# Nanobody mutations against a DUF4262 protein

The target is a bacterial DUF4262 domain-containing protein.

Target sequence: MIDPTVIDNKLQDDIKNFGLQVLYIMEDEQGPGFSYSIGLYESYGHPEIIMVGLKQDLMHTLINNMAYDIKDGKVFIPFKYEADILDDFECYFVEVEKSNYDAYVGQAQKYYKRDGFPLLQCIYPTVKGIYPWEDEWPESIKDLQPILGPLK

Starting nanobody, numbered sequentially: QVQLQESGGGLVQAGGSLRLSCAASGGTSSIGVMGWFRQAPGKEREFVAASDWGFGSTYYADSVRGRFTISRDNAKNTVYLEMNSLKPEDTAVYYCAASELLLLSDNFKKRAEFWGQGTQVTVSS

Predicted starting complex, target first:
């Protein structure tokens, strides 16, 4: 019996036609919901992008907005604050450690056939500009946005 | 300390309309997402609608989509819920909720930090 290694036609068509597909994983008892891209690396030589803890539609919009900018030549750099994703607020990017790939980006691993693609997490603040690693990060959302790699 | 105060509840006939208000005070710089939940007798509190600060996006439960409209006046730190075409099943205590989150999370009920005391809405048939 042979396991299929055939890439999903929908996924492959989306990457060909749009440069990426954005996948959503629903919240469960192990963690908050998240979305990530597949195709940014193949299409543009840019790391894939993951966001955690927002509504599906919001993460979909934000990742596609970044993809549009990437198509136009924008390069998001790890360990840097980026002002052009949110109005009046900055996002922070970290490289996602390979040890987190199995838990988060299985369909990208299947598409790229292992962990041979870079992945960035786009991290957003509270309305006060507080980030998840800061002491003032609200208790009610303490686990909403796990940080998936080193901060520097 | 953030405080939320709902107003505008009451008794209304089926098919009627009602407008709820929720005014925030105390530490209002801590308020990003604001929204509404409701709890009917014997049921769990359920999401109704929310508005975020970051995009100005609005979100609705399927049961109220097309009948309810949420709006927000950031200068007054007030959120409104216009309820039209009301049905007896809309009868509930309506609660205002808020969070420091800039954008709506995927479980706002769990993540909301601030809650009002609730206002009763009763829709008679």
């Amino acid at each position: 019996m042979i396991d299929p290694t055939v890439i999903d036609n929908k996924l492959q068509d989306d990457i060909k036609n749009f440069g990426l597909q954005v996948l959503y994983i629903m919240e469960d008892e192990q963690g908050p919901g998240f979305s990530y891209s597949i195709g940014l690396y193949e299409s543009y030589g840019h790391p894939e992008i993951i966001m955690v803890g927002l509504k599906q539609d919001l993460m979909h919009t934000l990742i596609n907005n970044m993809a549009y900018d990437i198509k136009d030549g924008k390069v998001f750099i790890p360990f840097k604050y980026e002002a052009d994703i949110l109005d009046d607020f900055e996002c922070y990017f970290v490289e996602v450690e390979k040890s987190n790939y199995d838990a988060y980006v299985g369909q990208a691993q299947k598409y790229y056939k292992r962990d041979g693609f870079p992945l960035l997490q786009c991290i957003y603040p509270t309305v006060k500009g507080i980030y998840p690693w800061e002491d003032e990060w609200p208790e009610s959302i303490k686990d909403l946005q796990p940080i998936l790699g080193p901060l520097k | 300390q953030v405080q939320l105060q709902e107003s505008g509840g009451g008794l209304v006939q089926a098919g009627g309309s009602l407008r709820l208000s929720c005014a925030a005070s105390g530490g209002t710089s801590s308020i990003g997402v604001m929204g509404w939940f409701r709890q009917a007798p014997g049921k769990e509190r359920e999401f109704v609608a929310a508005s975020d600060w970051g995009f100005g996006s609005t979100y609705y439960a399927d049961s109220v989509r097309g009948r309810f409209t949420i709006s927000r006046d950031n200068a007054k730190n007030t959120v409104y819920l216009e309820m039209n075409s009301l049905k007896p099943e809309d009868t509930a205590v309506y609660y205002c909720a808020a969070s420091e989150l800039l954008l709506l999370s995927d479980n706002f009920k769990k993540r909301a930090e601030f809650w009002g005391q609730g206002t009763q809405v009763t829709v008679s048939s």

All structures and binding outcomes here are computer predictions, not measurements.

## Phenylalanine in place of Leu103

Leu103, in the binder's CDR3 loop, rests against target Leu54 and Leu58. Predicted outcome: likely on par with the incumbent, the best design so far, which stays.

The ring also reaches target Leu86, but binder Glu100 loses its packing with target Lys128, and binder Asn107 lets go of target Glu27. Gains and losses may cancel.

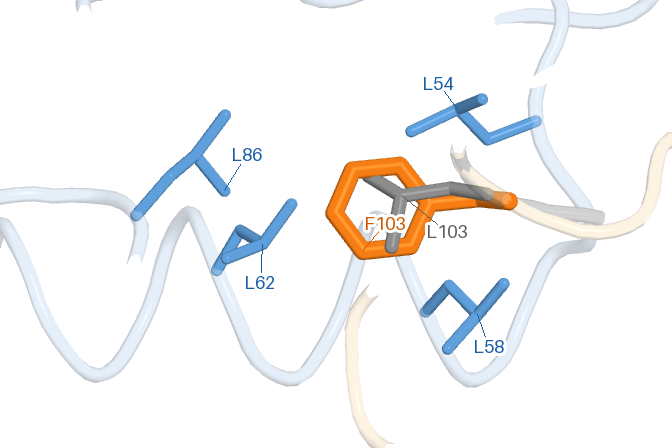
Phenylalanine (orange, new) in place of Leu103 (gray, old), with target Leu54, Leu58, Leu62 and Leu86 (blue). Each close-up shows one of several predicted models, with close polar atoms joined by dashes; the description keeps to bonds found in a majority of the models.

## Tyrosine in place of Leu101, isoleucine in place of Asp106

In CDR3, Leu101 contacts target Ile141 and Leu144. Asp106 hydrogen-bonds to the backbone of target Gly33 and Gly53, near the like-charged Glu27. This variant is expected to bind far less tightly than the incumbent.

No reliable pose emerges. Tyrosine may crowd a hydrophobic contact, and isoleucine's side chain cannot hydrogen-bond, but their effects are inseparable.

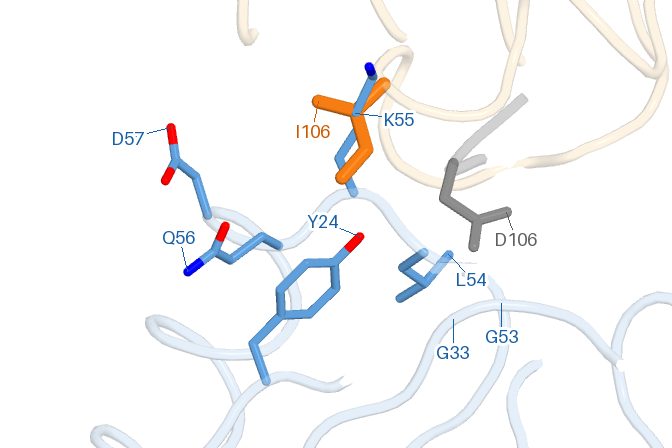
Isoleucine in place of Asp106, overlaid on the earlier pose near target Gly33, Gly53 and Lys55.

## Arginine in place of Tyr59, tyrosine in place of Leu102

Tyr59, in CDR2, touches target Leu58, while Leu102, in CDR3, meets target Phe89 and Val127. Predicted affinity goes down.

The model cannot place this variant confidently. Either new charge or extra bulk could disturb these nonpolar contacts.

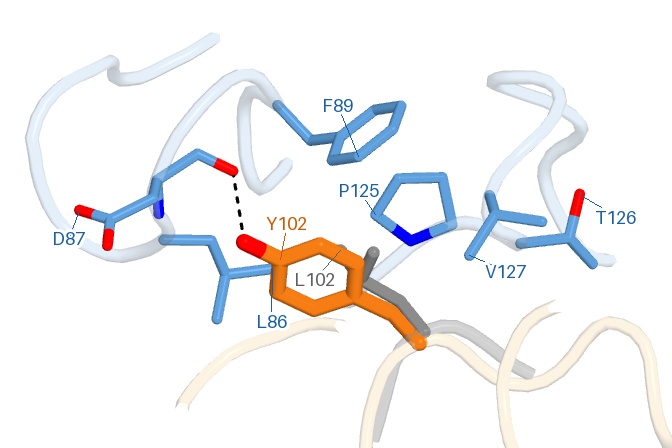
Tyrosine in place of Leu102, near target Phe89 and Val127.

## Glutamate in place of Ile31, glycine in place of Leu101

Ile31, in CDR1, only grazes target Val127, while Leu101 lies against target Ile141 and Leu144. Modelled binding probably deteriorates sharply.

The pose is uncertain. Removing the leucine side chain is a plausible cause, though the added charge may contribute.

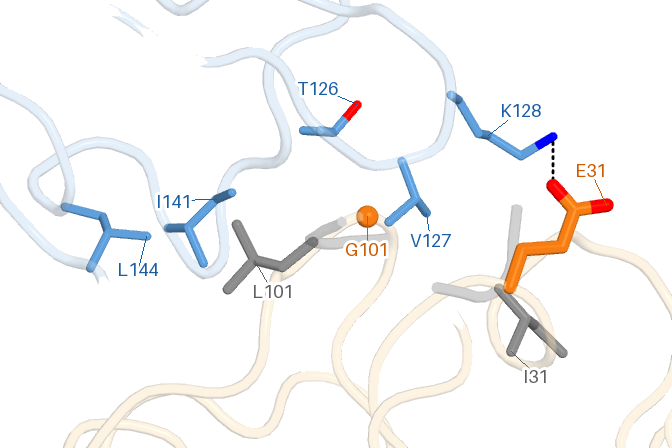
Glutamate in place of Ile31 and glycine in place of Leu101, with target Val127, Ile141 and Leu144.

## Glycine in place of Ser105, threonine in place of Asp106

Ser105, in CDR3, contacts target Leu144, and Asp106 bonds to the target backbone. Predicted outcome: likely much looser than the incumbent.

There is no dependable pose. Glycine may slacken the loop, and threonine may substitute poorly for a carboxylate.

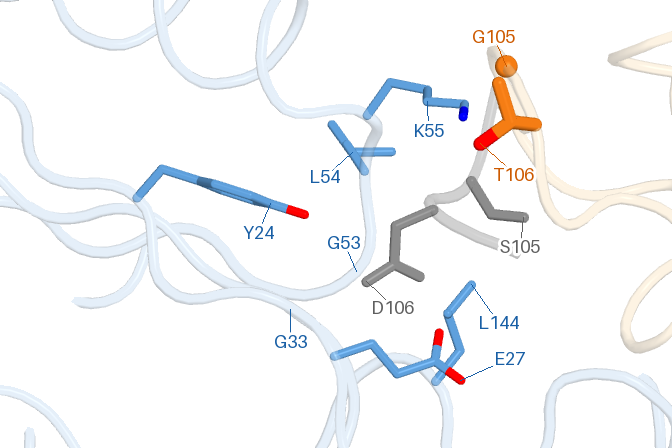
Glycine in place of Ser105 and threonine in place of Asp106, overlaid on the earlier pose near target Gly33, Gly53 and Leu144.

## Leucine in place of Asp106

This mutation alone changes the binder residue bonded to target Gly33 and Gly53. The variant is expected to bind less tightly than the incumbent.

Again no clear pose forms. All three variants lacking Asp106 fall behind, suggesting that its polar interactions outweigh any repulsion from target Glu27.

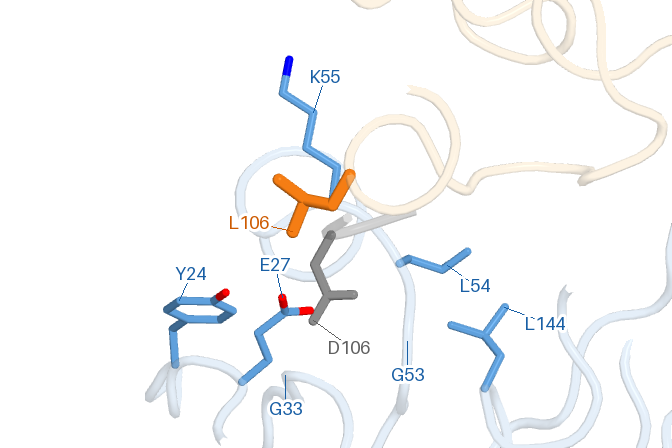
Leucine in place of Asp106, near target Glu27, Gly33 and Gly53.

## Threonine in place of Leu104

Leu104, in CDR3, lies against target Lys55 and shares a backbone hydrogen bond with it. Predicted affinity drops steeply.

The model finds no convincing arrangement. Threonine, shorter and branched near the backbone, may cover the lysine's hydrocarbon stem poorly or distort the loop.

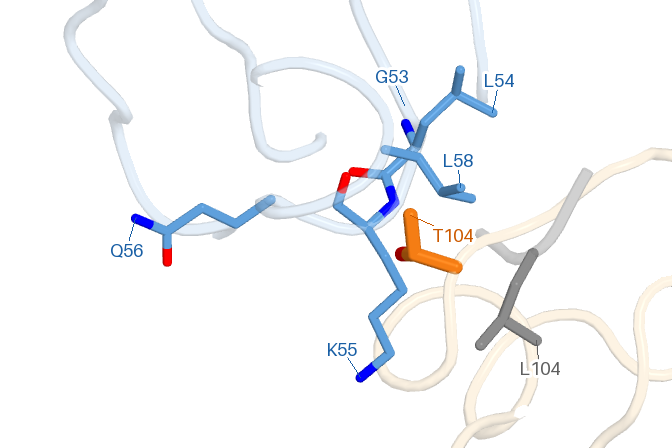
Threonine in place of Leu104, overlaid on the earlier pose beside target Lys55.

## Phenylalanine in place of Leu103, tryptophan in place of Phe108

Leu103 touches target Leu54 and Leu58, while Phe108, also in CDR3, has no lasting target contact. Modelled binding probably improves, and this variant becomes the incumbent.

Phe103 again adds target Leu86. Binder Asp106 gains a salt bridge to target Lys55, and binder Asn107 stops packing against target Glu27. Since Phe103 alone only ties, Trp108 appears to make the difference in this pairing. It has no steady target contact either, so it may act through loop shape.

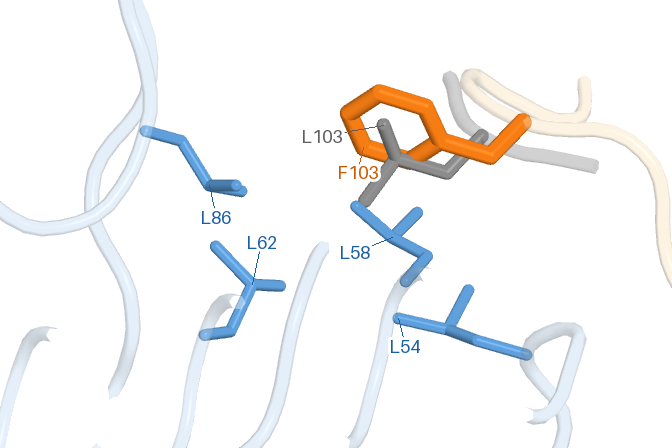
Phenylalanine in place of Leu103, among target Leu54, Leu58, Leu62 and Leu86.

## Tyrosine in place of Arg111

In the incumbent, CDR3's Arg111 forms a salt bridge with target Glu27, hydrogen-bonds through its backbone to Ser140, and contacts Ile141 and Leu144. Predicted outcome: likely tighter than the incumbent, so Tyr111 carries forward.

Tyrosine keeps only the hydrophobic contacts, which its ring may suit well. Binder Asp106 and Asn107 gain packing with target Lys55 and Glu27 respectively, while binder Ser105 leaves target Leu144.

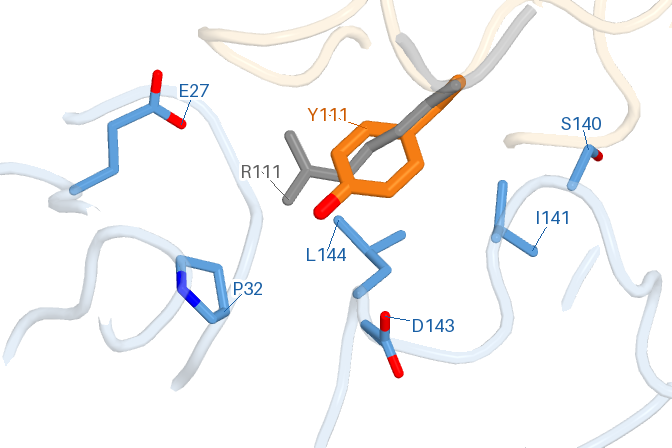
Tyrosine in place of Arg111, with target Glu27, Ser140, Ile141 and Leu144.

## Phenylalanine in place of Ser105

Ser105 now hydrogen-bonds to the backbone of target Gly53. This variant is expected to bind far less tightly than the incumbent.

No trustworthy pose results. A ring probably needs more room than exists so close to the target backbone.

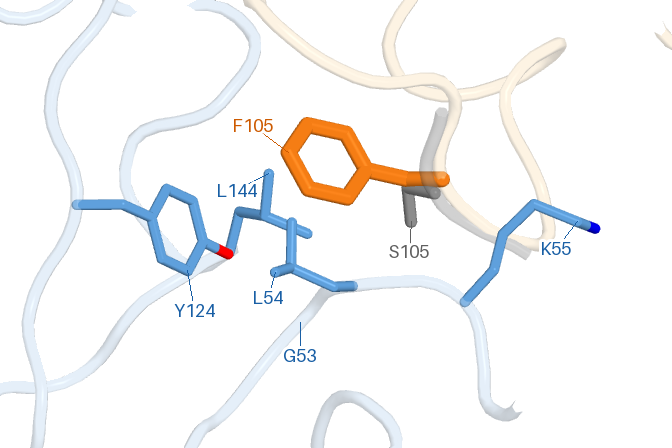
Phenylalanine in place of Ser105, near target Gly53, Lys55 and Leu144.

## Methionine in place of Phe55

Phe55, in CDR2, contacts target Leu58, Leu62 and Asp87. Predicted affinity goes down.

Methionine merely brushes Leu58. The flexible chain seems to occupy this space without replacing the ring's packing.

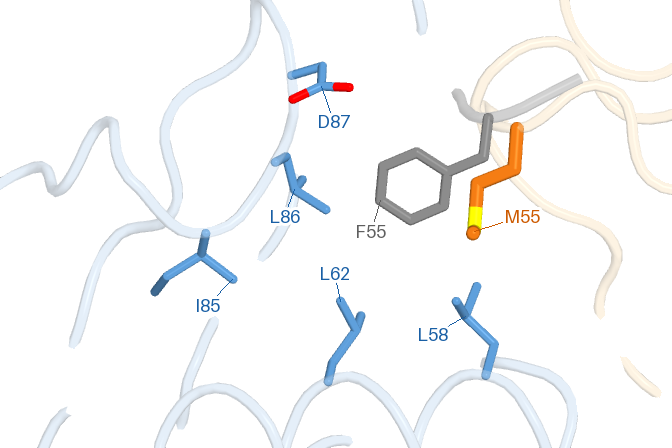
Methionine in place of Phe55, with target Leu58, Leu62 and Asp87.

## Glutamate in place of Ser105

The serine being replaced bonds to the backbone of target Gly53. Modelled binding probably deteriorates greatly.

Glu105 reaches target Leu144 but brings negative charge near Glu27. Target Lys55 loses its backbone bond with binder Leu104 and its packing with Asp106, and binder Phe55 leaves target Asp87. Repulsion and bulk plausibly displace the loop.

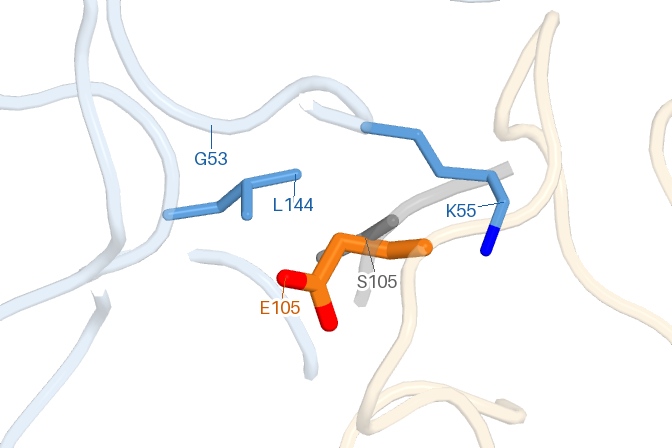
Glutamate in place of Ser105, near target Gly53, Lys55 and Leu144.

## Serine in place of Glu100, aspartate in place of Leu104, isoleucine in place of Tyr111

Glu100, in CDR3, touches target Thr126 and Pro138 and pairs with Val127 backbone to backbone. Leu104 holds target Lys55, and Tyr111 covers target Ile141 and Leu144. Predicted outcome: likely much looser than the incumbent.

The pose is unresolved. Three contacting side chains shrink together, so none can be singled out.

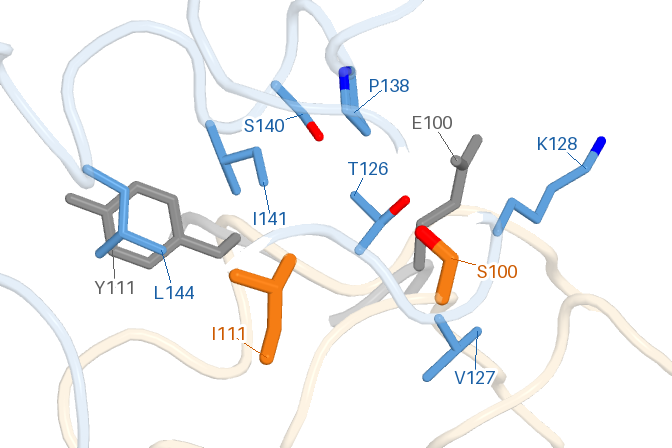
Serine in place of Glu100 and isoleucine in place of Tyr111, with target Thr126, Val127, Pro138, Ile141 and Leu144.

## Asparagine in place of Tyr59

Tyr59 now leans on target Lys55. This variant is expected to bind less tightly than the incumbent.

Asparagine keeps that contact, but binder Asp106 trades its Lys55 salt bridge for a hydrogen bond to the backbone of target Gln56. Binder Trp53 and Phe55 lose target Val127 and Asp87 respectively. The cost seems to lie in these wider shifts.

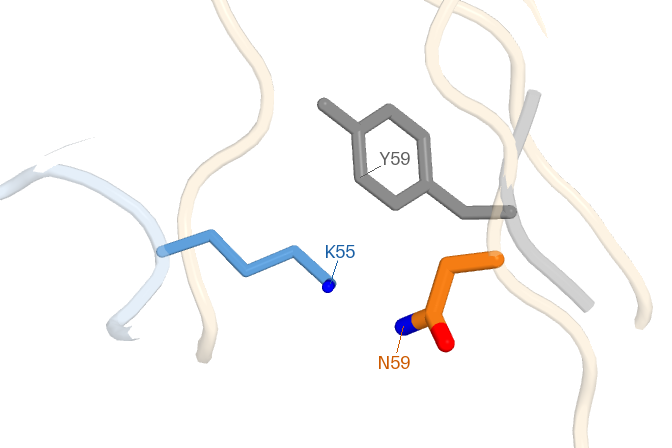
Asparagine in place of Tyr59, beside target Lys55.

## Phenylalanine in place of Tyr59

This mutation removes just the hydroxyl from the binder ring resting on target Lys55. Predicted affinity falls.

Phe59 keeps Lys55 and adds target Leu58, while binder Phe55 loses target Leu58 and Asp87. The two rings may compete for one surface.

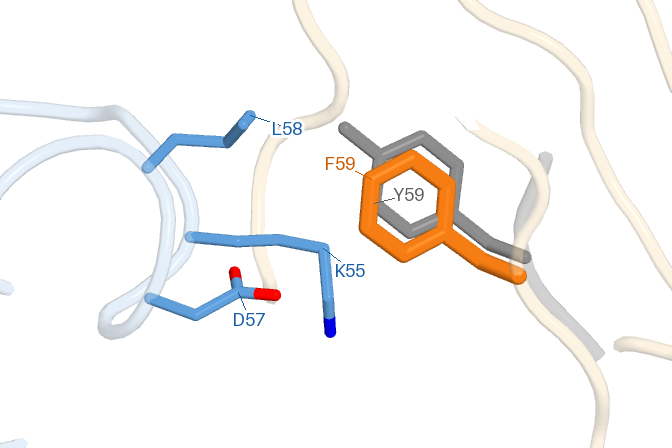
Phenylalanine in place of Tyr59, with target Lys55, Asp57 and Leu58.

## Alanine in place of Ser105

Here the binder loses the hydroxyl of the serine bonded to target Gly53. Modelled binding probably improves, and Ala105 joins the incumbent.

Alanine lightly touches target Gly53, Lys55 and Leu144. Given the phenylalanine and glutamate results, small size seems more important than the hydrogen bond.

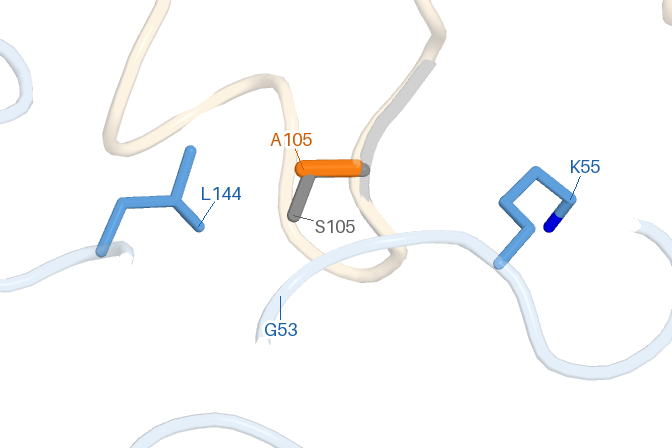
Alanine in place of Ser105, near target Gly53, Lys55 and Leu144.

## Glycine in place of Phe55, histidine in place of Tyr59, arginine in place of Tyr111

Binder Phe55 contacts target Leu58, Leu62 and Asp87, Tyr59 meets target Lys55, and Tyr111 covers target Ile141 and Leu144. Predicted outcome: likely tighter than the incumbent, so all three mutations are kept.

Gly55 has no steady contact, and His59 only skims target Lys55. Arg111 retains the hydrophobic pair and restores its bonds to target Glu27 and Ser140. Binder Trp53 gains target Asp88. However, binder Asp106 sits near target Glu27 again, Leu104 loses its backbone bond to target Lys55, and Glu113 leaves target Ser140. These contacts do not readily explain the gain, and no single mutation can be credited.

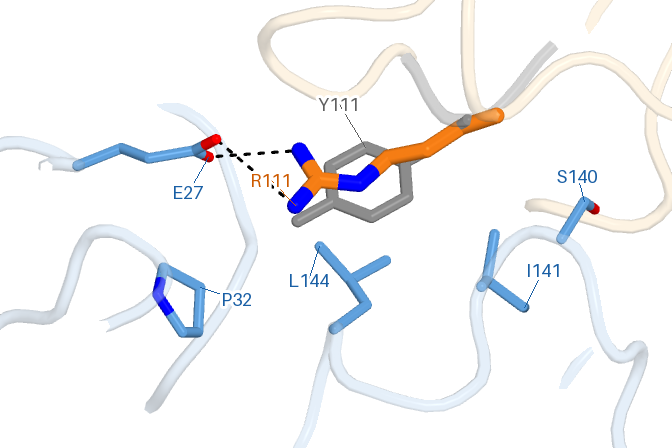
Arginine in place of Tyr111, with target Glu27, Ser140, Ile141 and Leu144.

## The final design

This last variant is the overall best, with a confidently modelled interface and far better predicted binding than the start. It carries Gly55, His59, Phe103, Ala105 and Trp108, with Arg111 restored.

Final sequence: QVQLQESGGGLVQAGGSLRLSCAASGGTSSIGVMGWFRQAPGKEREFVAASDWGGGSTHYADSVRGRFTISRDNAKNTVYLEMNSLKPEDTAVYYCAASELLFLADNWKKRAEFWGQGTQVTVSS

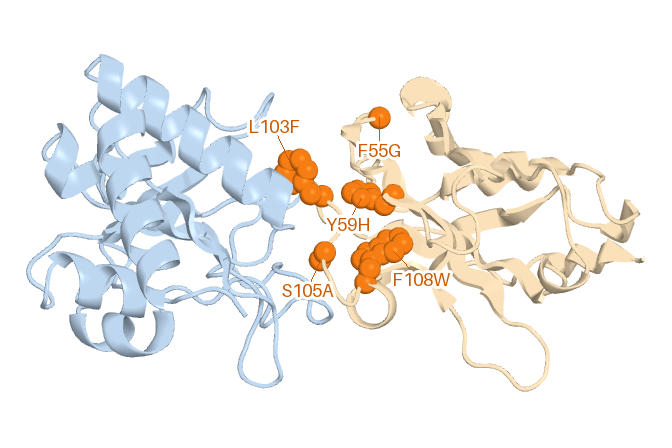
The final complex, with the target pale blue, the binder pale orange and side chains that differ from the start as orange spheres.

## What the predictions favor

The predictions favor a hydrophobic CDR3 stretch: Leu101 against target Ile141 and Leu144, Leu102 against target Phe89 and Val127, Phe103 against target Leu54, Leu58 and Leu86, and Leu104 along target Lys55. Phe103 helps only when paired with Trp108, and the evidence for Leu101 and Leu102 comes from combined mutations.

Charged binder residues flank that stretch. Glu100 pairs with target Val127's backbone and forms a salt bridge with Lys128, while Asp106 forms one with target Lys55. Binder position 111 accepts arginine or tyrosine, depending on context, both covering target Ile141 and Leu144. Position 105 favors a small side chain, with alanine the best tried. In CDR2, Trp53 contacts target Asp88, Phe89 and Val127, whereas the Phe55 ring is dispensable in the final combination.

The predictions argue against bulk or negative charge at binder position 105, replacing Asp106 with a hydrophobic residue, and shortening Leu104. Single mutations at binder positions 55 and 59 also fare worse, so Gly55, His59 and Arg111 are best treated as a set.